The antibody fragment followed here covers a patch of an acyloxyacyl hydrolase from Paracoccaceae. That surface is made mostly of loops, with parts of several strands and a short helical turn, and it mixes charged side chains with prolines, glycines and aromatic rings.

Target sequence: MWFGRLFRGLGAGLLALAATPAAAWTPASLIAPCEGDCAVSIYGGTYVENAMAKVLVTRPEFPASWDYTTDDHLIATAISREAGWLWDRHVSLEPEVGIGQRFGRQKATEVWGALFVRYHGFPWDGVVRTTVAVSTGLNWASDKTAVERDRNQNDEEGSHVLHFLAPEVTFSLPSHPGAELLFRMHHRSGIFGLINGASGGAQYATVGLRLHF

Starting antibody: VH: DVQLQESGPSLVKPSQTLSLTCSVTGDSIRLQYWSWIRKFPGNRLEYMGYVRNTLGSYYNPSLKSRISITRDTSKNQYYLDLNSVTTEDTATYYCANYLFDYWGQGTLVTVSA VL: DIVLTQSPATLSVTPGNSVSLSCRASQSVFLFLHWYQQKSHESPRLLIKYASTRESGIPSRFRGRGRGTRFRLSINSVETEDFGMYFCQQRLFFPFTFGGGTKLEIK

In silico complex, binder last:
Amino acid sequence: MWFGRLFRGLGAGLLALAATPAAAWTPASLIAPCEGDCAVSIYGGTYVENAMAKVLVTRPEFPASWDYTTDDHLIATAISREAGWLWDRHVSLEPEVGIGQRFGRQKATEVWGALFVRYHGFPWDGVVRTTVAVSTGLNWASDKTAVERDRNQNDEEGSHVLHFLAPEVTFSLPSHPGAELLFRMHHRSGIFGLINGASGGAQYATVGLRLHF
Amino acid sequence: DVQLQESGPSLVKPSQTLSLTCSVTGDSIRLQYWSWIRKFPGNRLEYMGYVRNTLGSYYNPSLKSRISITRDTSKNQYYLDLNSVTTEDTATYYCANYLFDYWGQGTLVTVSA
Amino acid sequence: DIVLTQSPATLSVTPGNSVSLSCRASQSVFLFLHWYQQKSHESPRLLIKYASTRESGIPSRFRGRGRGTRFRLSINSVETEDFGMYFCQQRLFFPFTFGGGTKLEIK
Repeated sequence: MWFGRLFRGLGAGLLALAATPAAAWTPASLIAPCEGDCAVSIYGGTYVENAMAKVLVTRPEFPASWDYTTDDHLIATAISREAGWLWDRHVSLEPEVGIGQRFGRQKATEVWGALFVRYHGFPWDGVVRTTVAVSTGLNWASDKTAVERDRNQNDEEGSHVLHFLAPEVTFSLPSHPGAELLFRMHHRSGIFGLINGASGGAQYATVGLRLHF
Repeated sequence: DVQLQESGPSLVKPSQTLSLTCSVTGDSIRLQYWSWIRKFPGNRLEYMGYVRNTLGSYYNPSLKSRISITRDTSKNQYYLDLNSVTTEDTATYYCANYLFDYWGQGTLVTVSA
Repeated sequence: DIVLTQSPATLSVTPGNSVSLSCRASQSVFLFLHWYQQKSHESPRLLIKYASTRESGIPSRFRGRGRGTRFRLSINSVETEDFGMYFCQQRLFFPFTFGGGTKLEIK
């Protein structure tokens, strides 16, 4: 129930922000020199056979019990920037662009552009800075991989462009806040057929590092 | 070695804005968190808040409608603005890093008519 | 907010004797309690971090212990430079809070 409220709140926040005046989002603030609000991330991981919504929402399981593959991997890098803050500075809006390479069983290059919504308001931040985030955006893949085609329920071949929805948790030490350990579920799907009739998706459980500059 | 130095007015009239500057030498403020603390007469310490980057700050809820903490990385300085002050805001104001192992010297600010 | 209650408010001691200062938290702060010394006309100085770890350059006569809601700072064989105010601080939950202080003074 609490997670369902969080997801609805994040979704509503994204829509409301699209409709608000752009005073905090001026082009100068996005192209200004970086002052610790820019970041580069590198992460990698392994394909998970479990459906993301199942293991994270409807029947949650510890990550140790997920169905990892040994032959289907992703490595990725991304650049992002903190572009705005909401809810008394507890929520940040973070445009990100990234590139990734699947290798092993599936070979494809991915490029995405997304908006991450990140929550920073955990009460234990004096000990370990913890954030949770989720994205919405678009992900292009160079191939309609066999896993995505096999999971497509609509007799479509899948799609090069899918929705990018990547839940993420990060940790950092207050003494070195410019370096973060990240855990991301790198996920793309057709949102139950809404994107080009594609209903299947793919997800990679990943770990990585984010460095601010 | 990191050094912090507060500067600003020592006397402010009620209802005005108290504005202080912390100048940091020996390290860049760009990727660190920086705090303001005040000590009232009678030795009560209050954590006021911190700044982490140009858009992100945390403020003590008791002050959040009146306080702003900002920074300027080109000057290696960060700032405290406290609006609508009263005589109860009379205190010694300190800047410090987030882990409190470096403190400024402190500056006494008196709020009186 | 987490309230830290320090006792006693004032502690008079002859140099050479040992003392113990108390800090009690209104809820558990686990090990995330820190001790500061403030002499007249000076800024606070960090003495003990994480309940028991001395900051670099702090003499071994200062010892911290405790966890949860009850913490103590001990000073073995008090020296004349040790007189002043002592504050505890919690940094587990925002806003960070300080105790009311203990004044250590010459008897």

All structures and outcomes come from computation, and none has been checked by experiment. Numbering runs sequentially along each chain. Antibody residues are marked VH or VL, and unmarked residues are the target's. Each trial is compared with the running best, initially the starting antibody.

## Trial 1: VH 98

What happens when VH Tyr98 to Phe removes a hydroxyl from CDR-H3? Predicted affinity rises. The ring still rests against Pro174 and now also meets Gly126, while VL Phe94 gains contact with Asp125 and Gly126. A plain hydrophobic ring probably fits better between proline and glycine, which offer no polar side chain. This becomes the running best.

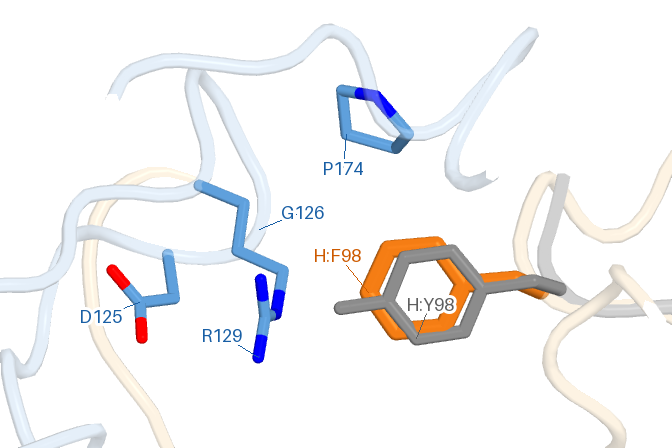
VH Tyr98 to Phe near Gly126 and Pro174, with the old side chain gray, the new one orange and target residues blue. In every panel, a dashed line is a polar contact in that particular model; some don't hold up in repeat predictions, and the text doesn't count them.

## Trial 2: VH 32 and VL 94

How does VH Gln32 to Val in CDR-H1 fare alongside VL Phe94 to His in CDR-L3? The pair is computed to be unfavorable and is dropped. VH 32 is peripheral either way. The histidine keeps the backbone hydrogen bond to Pro123 but leans on that proline instead of Asp125 and Gly126, a shift that may contribute to the loss.

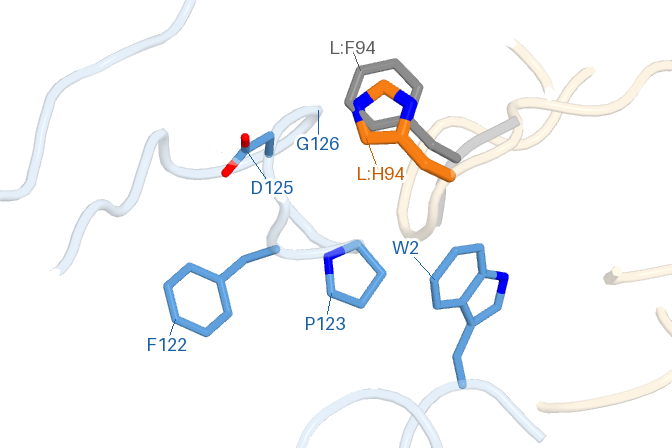
VL Phe94 to His beside Pro123, Asp125 and Gly126.

## Trial 3: CDR-H2 and VL 96

What follows from VH Gly56 to Ser, Ser57 to Ile and Tyr59 to His, plus VL Phe96 to Ser? A large predicted loss rules them out, and the antibody can no longer be placed reliably. VH Ser57 had hydrogen-bonded to Arg89, VH Tyr59 had lain against it, and VL Phe96 had covered Gly126. Any of the substitutions could be responsible.

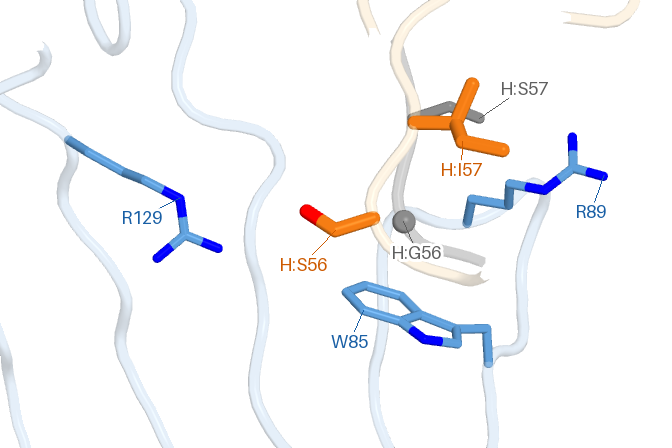
VH Gly56 to Ser and Ser57 to Ile near Trp85 and Arg89.

## Trial 4: VH 52 and VL 92

What do VH Arg52 to Val in CDR-H2 and VL Leu92 to Glu in CDR-L3 bring? Predicted affinity falls, so neither stays. The arginine made a salt bridge with Glu82, hydrogen-bonded to His120 and touched Trp85. Valine reaches none of these, which plausibly outweighs removing a positive charge near Arg129. VL 92 remains marginal to the interface.

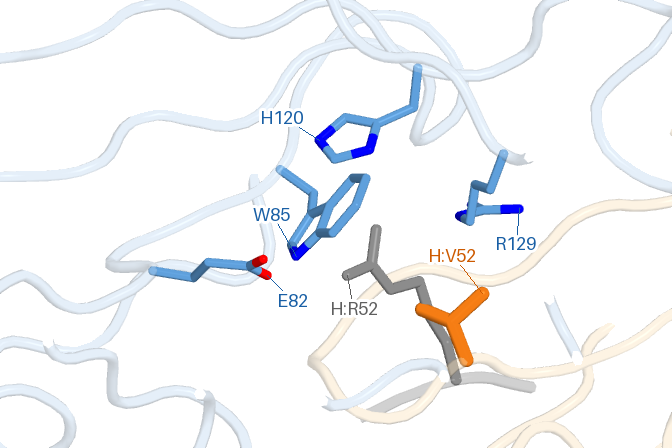
VH Arg52 to Val among Glu82, Trp85, His120 and Arg129.

## Trial 5: VH 57 and VL 91

What about VH Ser57 to Ala in CDR-H2 with VL Arg91 to Asn in CDR-L3? The pair is predicted to be tolerated, without displacing the running best. Alanine gives up the hydrogen bond to Arg89, suggesting that this bond is dispensable. Both VL side chains only graze Gly126 and Val127.

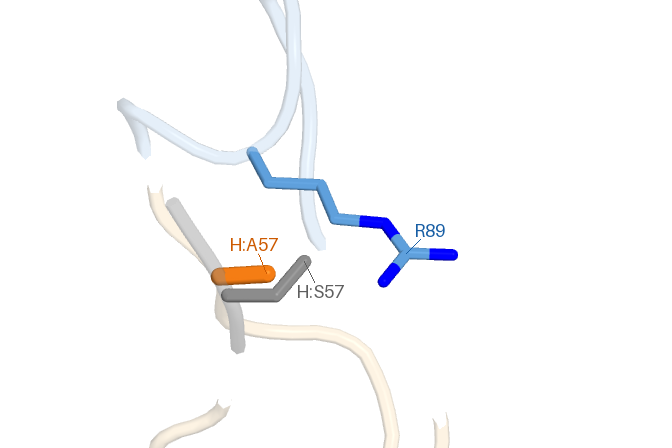
VH Ser57 to Ala next to Arg89.

## Trial 6: VH 59 and the VL loops

Where do VH Tyr59 to Trp and VL Phe32 to Leu, Arg91 to Lys and Leu92 to Asn lead? They are predicted to be severely damaging and are discarded. VH 59 still meets Arg89, VL 32 still meets Val127, and the other two stay at the fringe. The contacts do not explain this result.

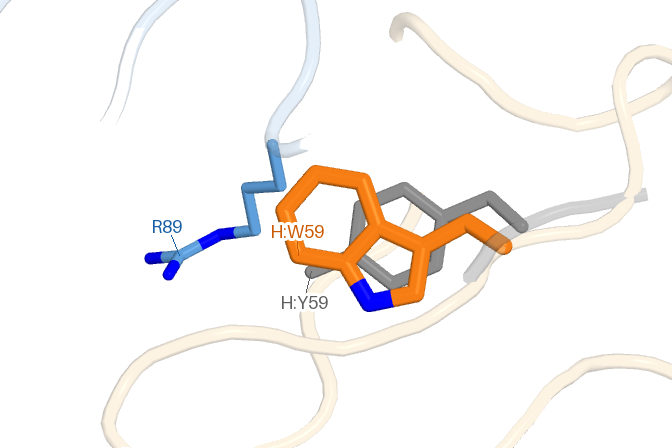
VH Tyr59 to Trp next to Arg89.

## Trial 7: Four leucines

What comes of VH Leu31 to Ser, Leu55 to Gln and Leu99 to Tyr, with VL Leu92 to Ile? Predicted affinity falls steeply, no dependable binding arrangement emerges, and the set is rejected. The VH leucines, one in each CDR, had touched His212, Trp85 and Ser175 respectively. Disturbing these scattered contacts together may be too much, though no single culprit can be identified.

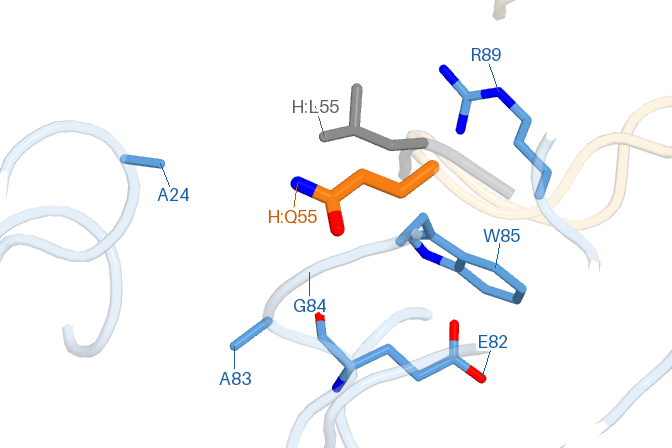
VH Leu55 to Gln near Glu82, Trp85 and Arg89.

## Trial 8: VH 56

What does VH Gly56 to Trp do in CDR-H2? It is computed to be unfavorable, so glycine stays. Glycine only skimmed Trp85 and Arg89, whereas tryptophan hydrogen-bonds to Glu82 and presses against His120, Arg129 and Thr131. More contact need not help: the bulky ring may shield charged groups from water, or the loop may need glycine's flexibility.

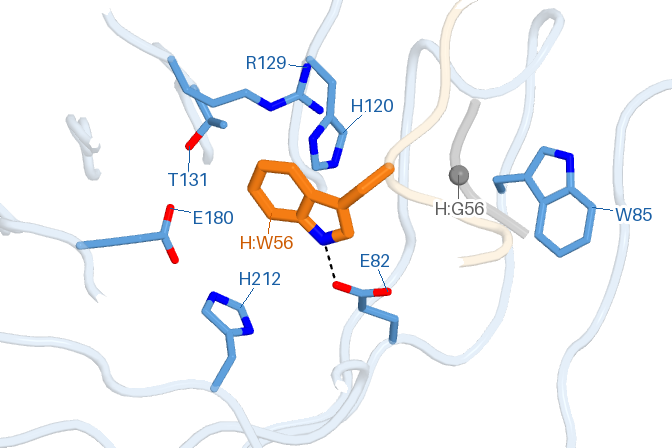
VH Gly56 to Trp among Glu82, His120, Arg129 and Thr131.

## Trial 9: VH 31

How is VH Leu31 to Phe received in CDR-H1? The result is a predicted loss, and leucine is retained. The ring keeps the His212 contact and adds Phe213, so missing contacts are not the explanation. Leucine's smaller, branched shape may simply fit better.

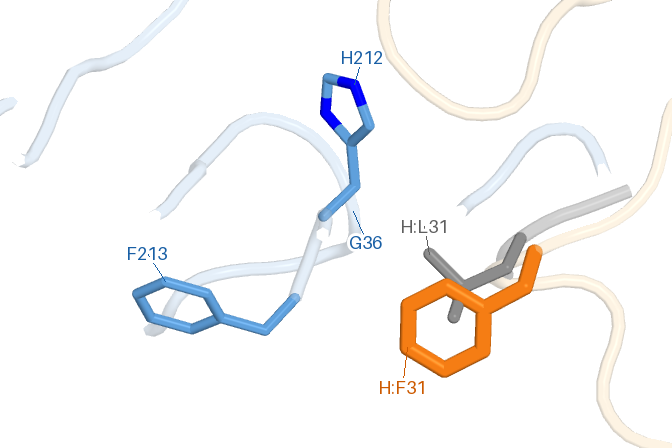
VH Leu31 to Phe beside His212 and Phe213.

## Trial 10: VH 33 and VL 91

What if VH Tyr33 to Phe in CDR-H1 accompanies VL Arg91 to Asn? The pair is predicted to be advantageous and joins the running best. The ring loses its hydrogen bond to Arg129 but still lies against Arg129 and Pro177, and VH Arg52 gains a hydrogen bond to the Arg89 backbone. VL 91 stays peripheral. Its substitution was part of a neutral pair in trial 5, which hints at the phenylalanine without isolating it.

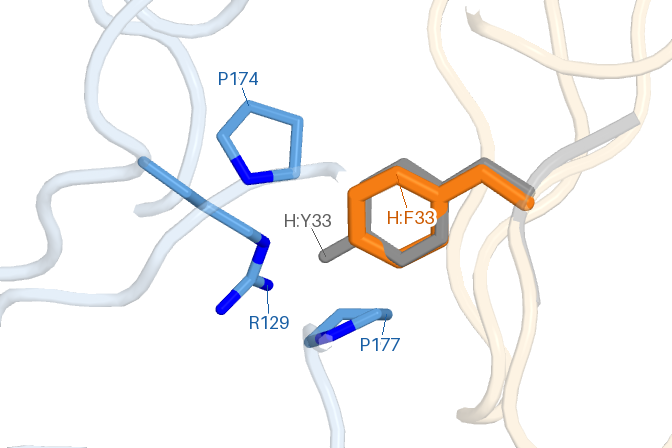
VH Tyr33 to Phe beside Arg129 and Pro177.

## Trial 11: VH 30, 56, 98 and VL 94

What results from VH Arg30 to Ile, Gly56 to Gln and Phe98 to Tyr, plus VL Phe94 to Leu? The set brings a large predicted loss and is abandoned. Isoleucine cannot keep the hydrogen bond to the Cys34 backbone, and tyrosine loses Gly126, reversing trial 1. Leucine gives up the backbone bond to Pro123 and most contact with that loop. Glutamine does reach Trp85, but the losses probably add up to more.

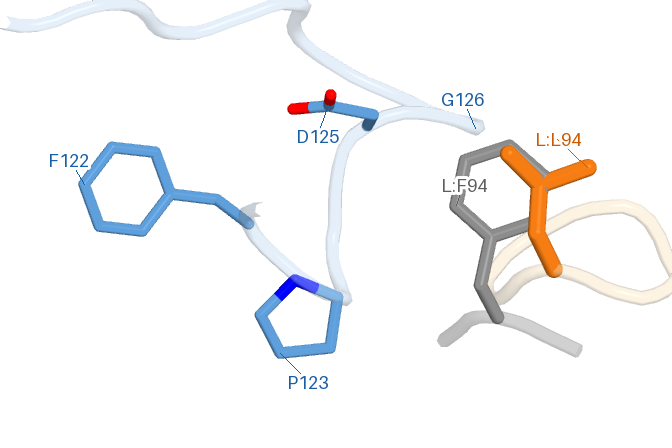
VL Phe94 to Leu beside Pro123, Asp125 and Gly126.

## Trial 12: CDR-H2 and CDR-H3

How do VH Thr54 to Gly, Leu55 to Arg, Leu99 to Thr and Phe100 to Leu perform? Together they yield a predicted gain, and all are carried forward. Glycine gives up threonine's hydrogen bond to Glu82, while arginine retains the backbone bond to Glu82 and the Trp85 contact. VH Thr99 touches Pro174 as well as Ser175, and VH 100 makes no lasting contact.

Nearby, VH Asn53 and VH Tyr58 gain hydrogen bonds to the backbones of Gly36 and Gly121. CDR-H2 may have settled more closely, but no single substitution can be credited.

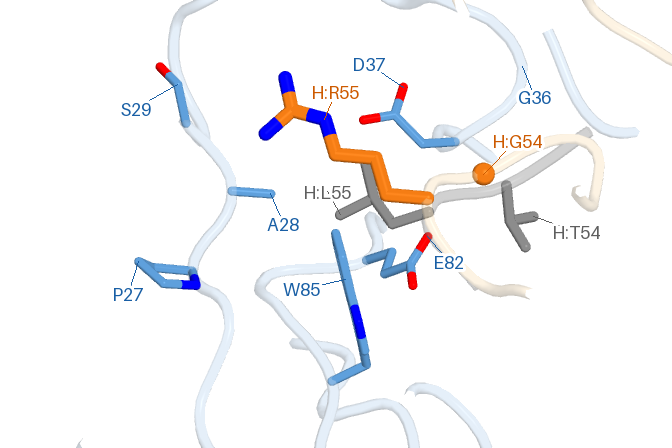
VH Leu55 to Arg and Thr54 to Gly near Asp37, Glu82 and Trp85.

## Trial 13: Along CDR-H2

What is the effect of VH Tyr50 to Asp, Arg52 to Tyr, Ser57 to Asp and Tyr58 to His? They are computed to be strongly unfavorable and are set aside. VH 52 trades its hydrogen bonds to the Arg89 and His120 backbones for contact with Pro177. VH 58 leaves His90 and Gly121 for Asp125, and VH 50 loses its faint contact. New salt bridges, from VH Asp57 to Arg89 and VH Arg55 to Glu82, apparently cannot compensate.

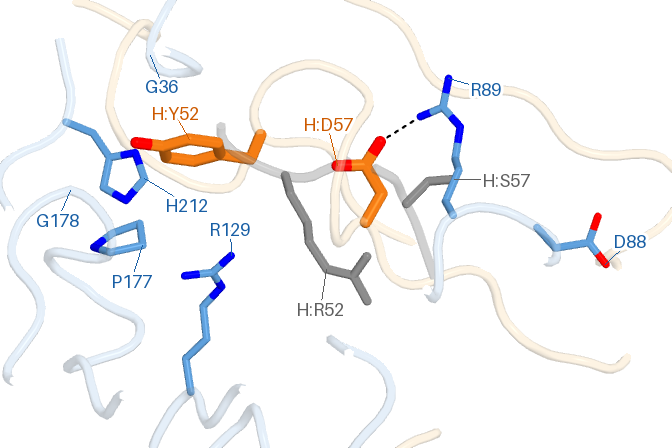
VH Arg52 to Tyr and Ser57 to Asp near Arg89, Arg129 and Pro177.

## Trial 14: VH 32

What does VH Gln32 to Lys change in CDR-H1? Predicted affinity holds about level, and the running best stands. Lysine loses glutamine's hydrogen bond to the Ser175 backbone and only brushes Ser175 and Pro177, so that bond seems to contribute little.

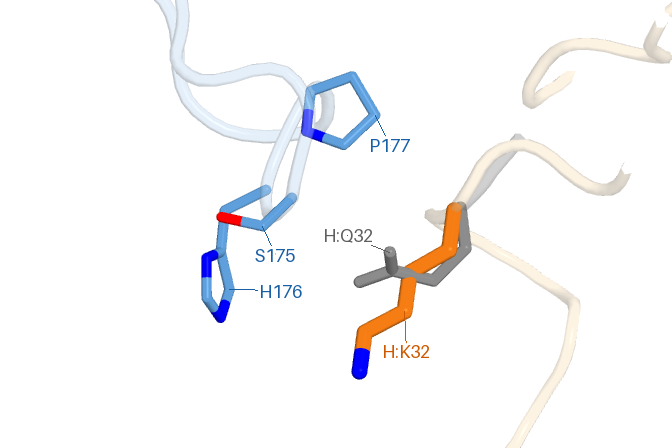
VH Gln32 to Lys near Ser175 and Pro177.

## Trial 15: VH 31 and 52

How does the antibody respond to VH Leu31 to Pro with VH Arg52 to Leu? The pair is predicted to be very damaging, leaves no trustworthy model of the complex, and is not kept. Proline replaces the partner of His212 and may distort CDR-H1, while leucine cannot make arginine's hydrogen bonds. Either could be the cause.

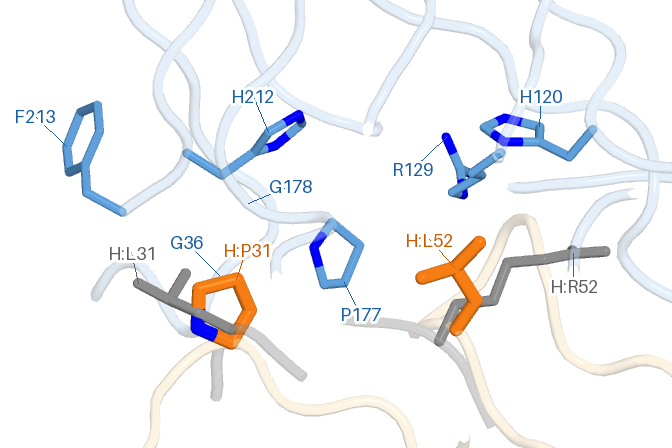
VH Arg52 to Leu and Leu31 to Pro near His120, Arg129 and His212, with the variant laid onto the earlier design's pose.

## Trial 16: VL 93

What happens with VL Phe93 to Leu in CDR-L3? It is predicted to be tolerated, leaving the running best as it is. Leucine keeps the Pro123 contact and also reaches Trp124, suggesting that a nonaromatic hydrophobic side chain serves equally well.

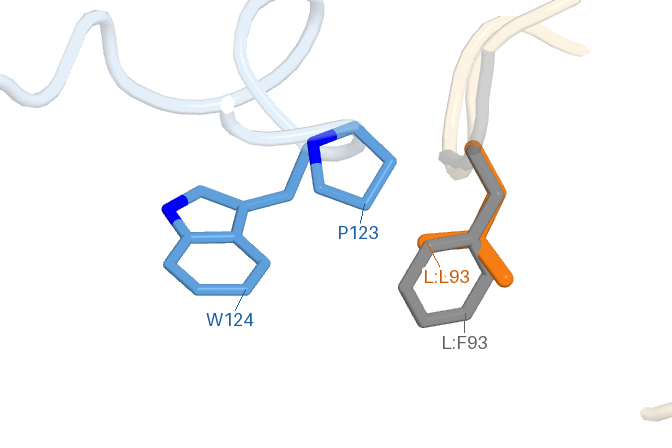
VL Phe93 to Leu beside Pro123 and Trp124.

## The resulting antibody

The best design overall comes from trial 12, and its predicted interface is confident and far better than the starting one. It carries VH Tyr33 to Phe, Thr54 to Gly, Leu55 to Arg, Tyr98 to Phe, Leu99 to Thr and Phe100 to Leu, plus VL Arg91 to Asn.

Final antibody: VH: DVQLQESGPSLVKPSQTLSLTCSVTGDSIRLQFWSWIRKFPGNRLEYMGYVRNGRGSYYNPSLKSRISITRDTSKNQYYLDLNSVTTEDTATYYCANFTLDYWGQGTLVTVSA VL: DIVLTQSPATLSVTPGNSVSLSCRASQSVFLFLHWYQQKSHESPRLLIKYASTRESGIPSRFRGRGRGTRFRLSINSVETEDFGMYFCQQNLFFPFTFGGGTKLEIK

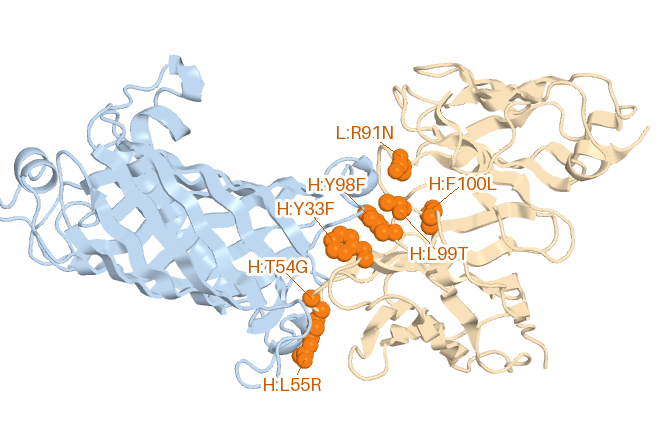
The final complex, with the target pale blue, the antibody pale orange and side chains that differ from the start shown as orange spheres.

## What this target wants

The predictions favor hydrophobic cover from Pro123 to Val127 and over Pro174 and Pro177. The clearest preference is Phe over Tyr at VH 98. Phenylalanines at VH 33 and VL 32, 94 and 96 complete that cover, although they were changed only in combinations. VL 93 accepts Leu or Phe, while His212 is better matched by Leu than Phe at VH 31.

They also favor hydrogen bonds to the target's backbone, from VH Arg30 to Cys34, VH Asn53 to Gly36, VH Tyr58 to Gly121, and VH Arg52 to Arg89 and His120. Every variant replacing VH Arg52 fares worse, though each has other substitutions too. VH 32 and 57 appear more forgiving.

The predictions argue against bulk at VH 56, against giving up the long, hydrogen-bonding side chain at VH 52, and against assuming that extra contacts or salt bridges make a better interface.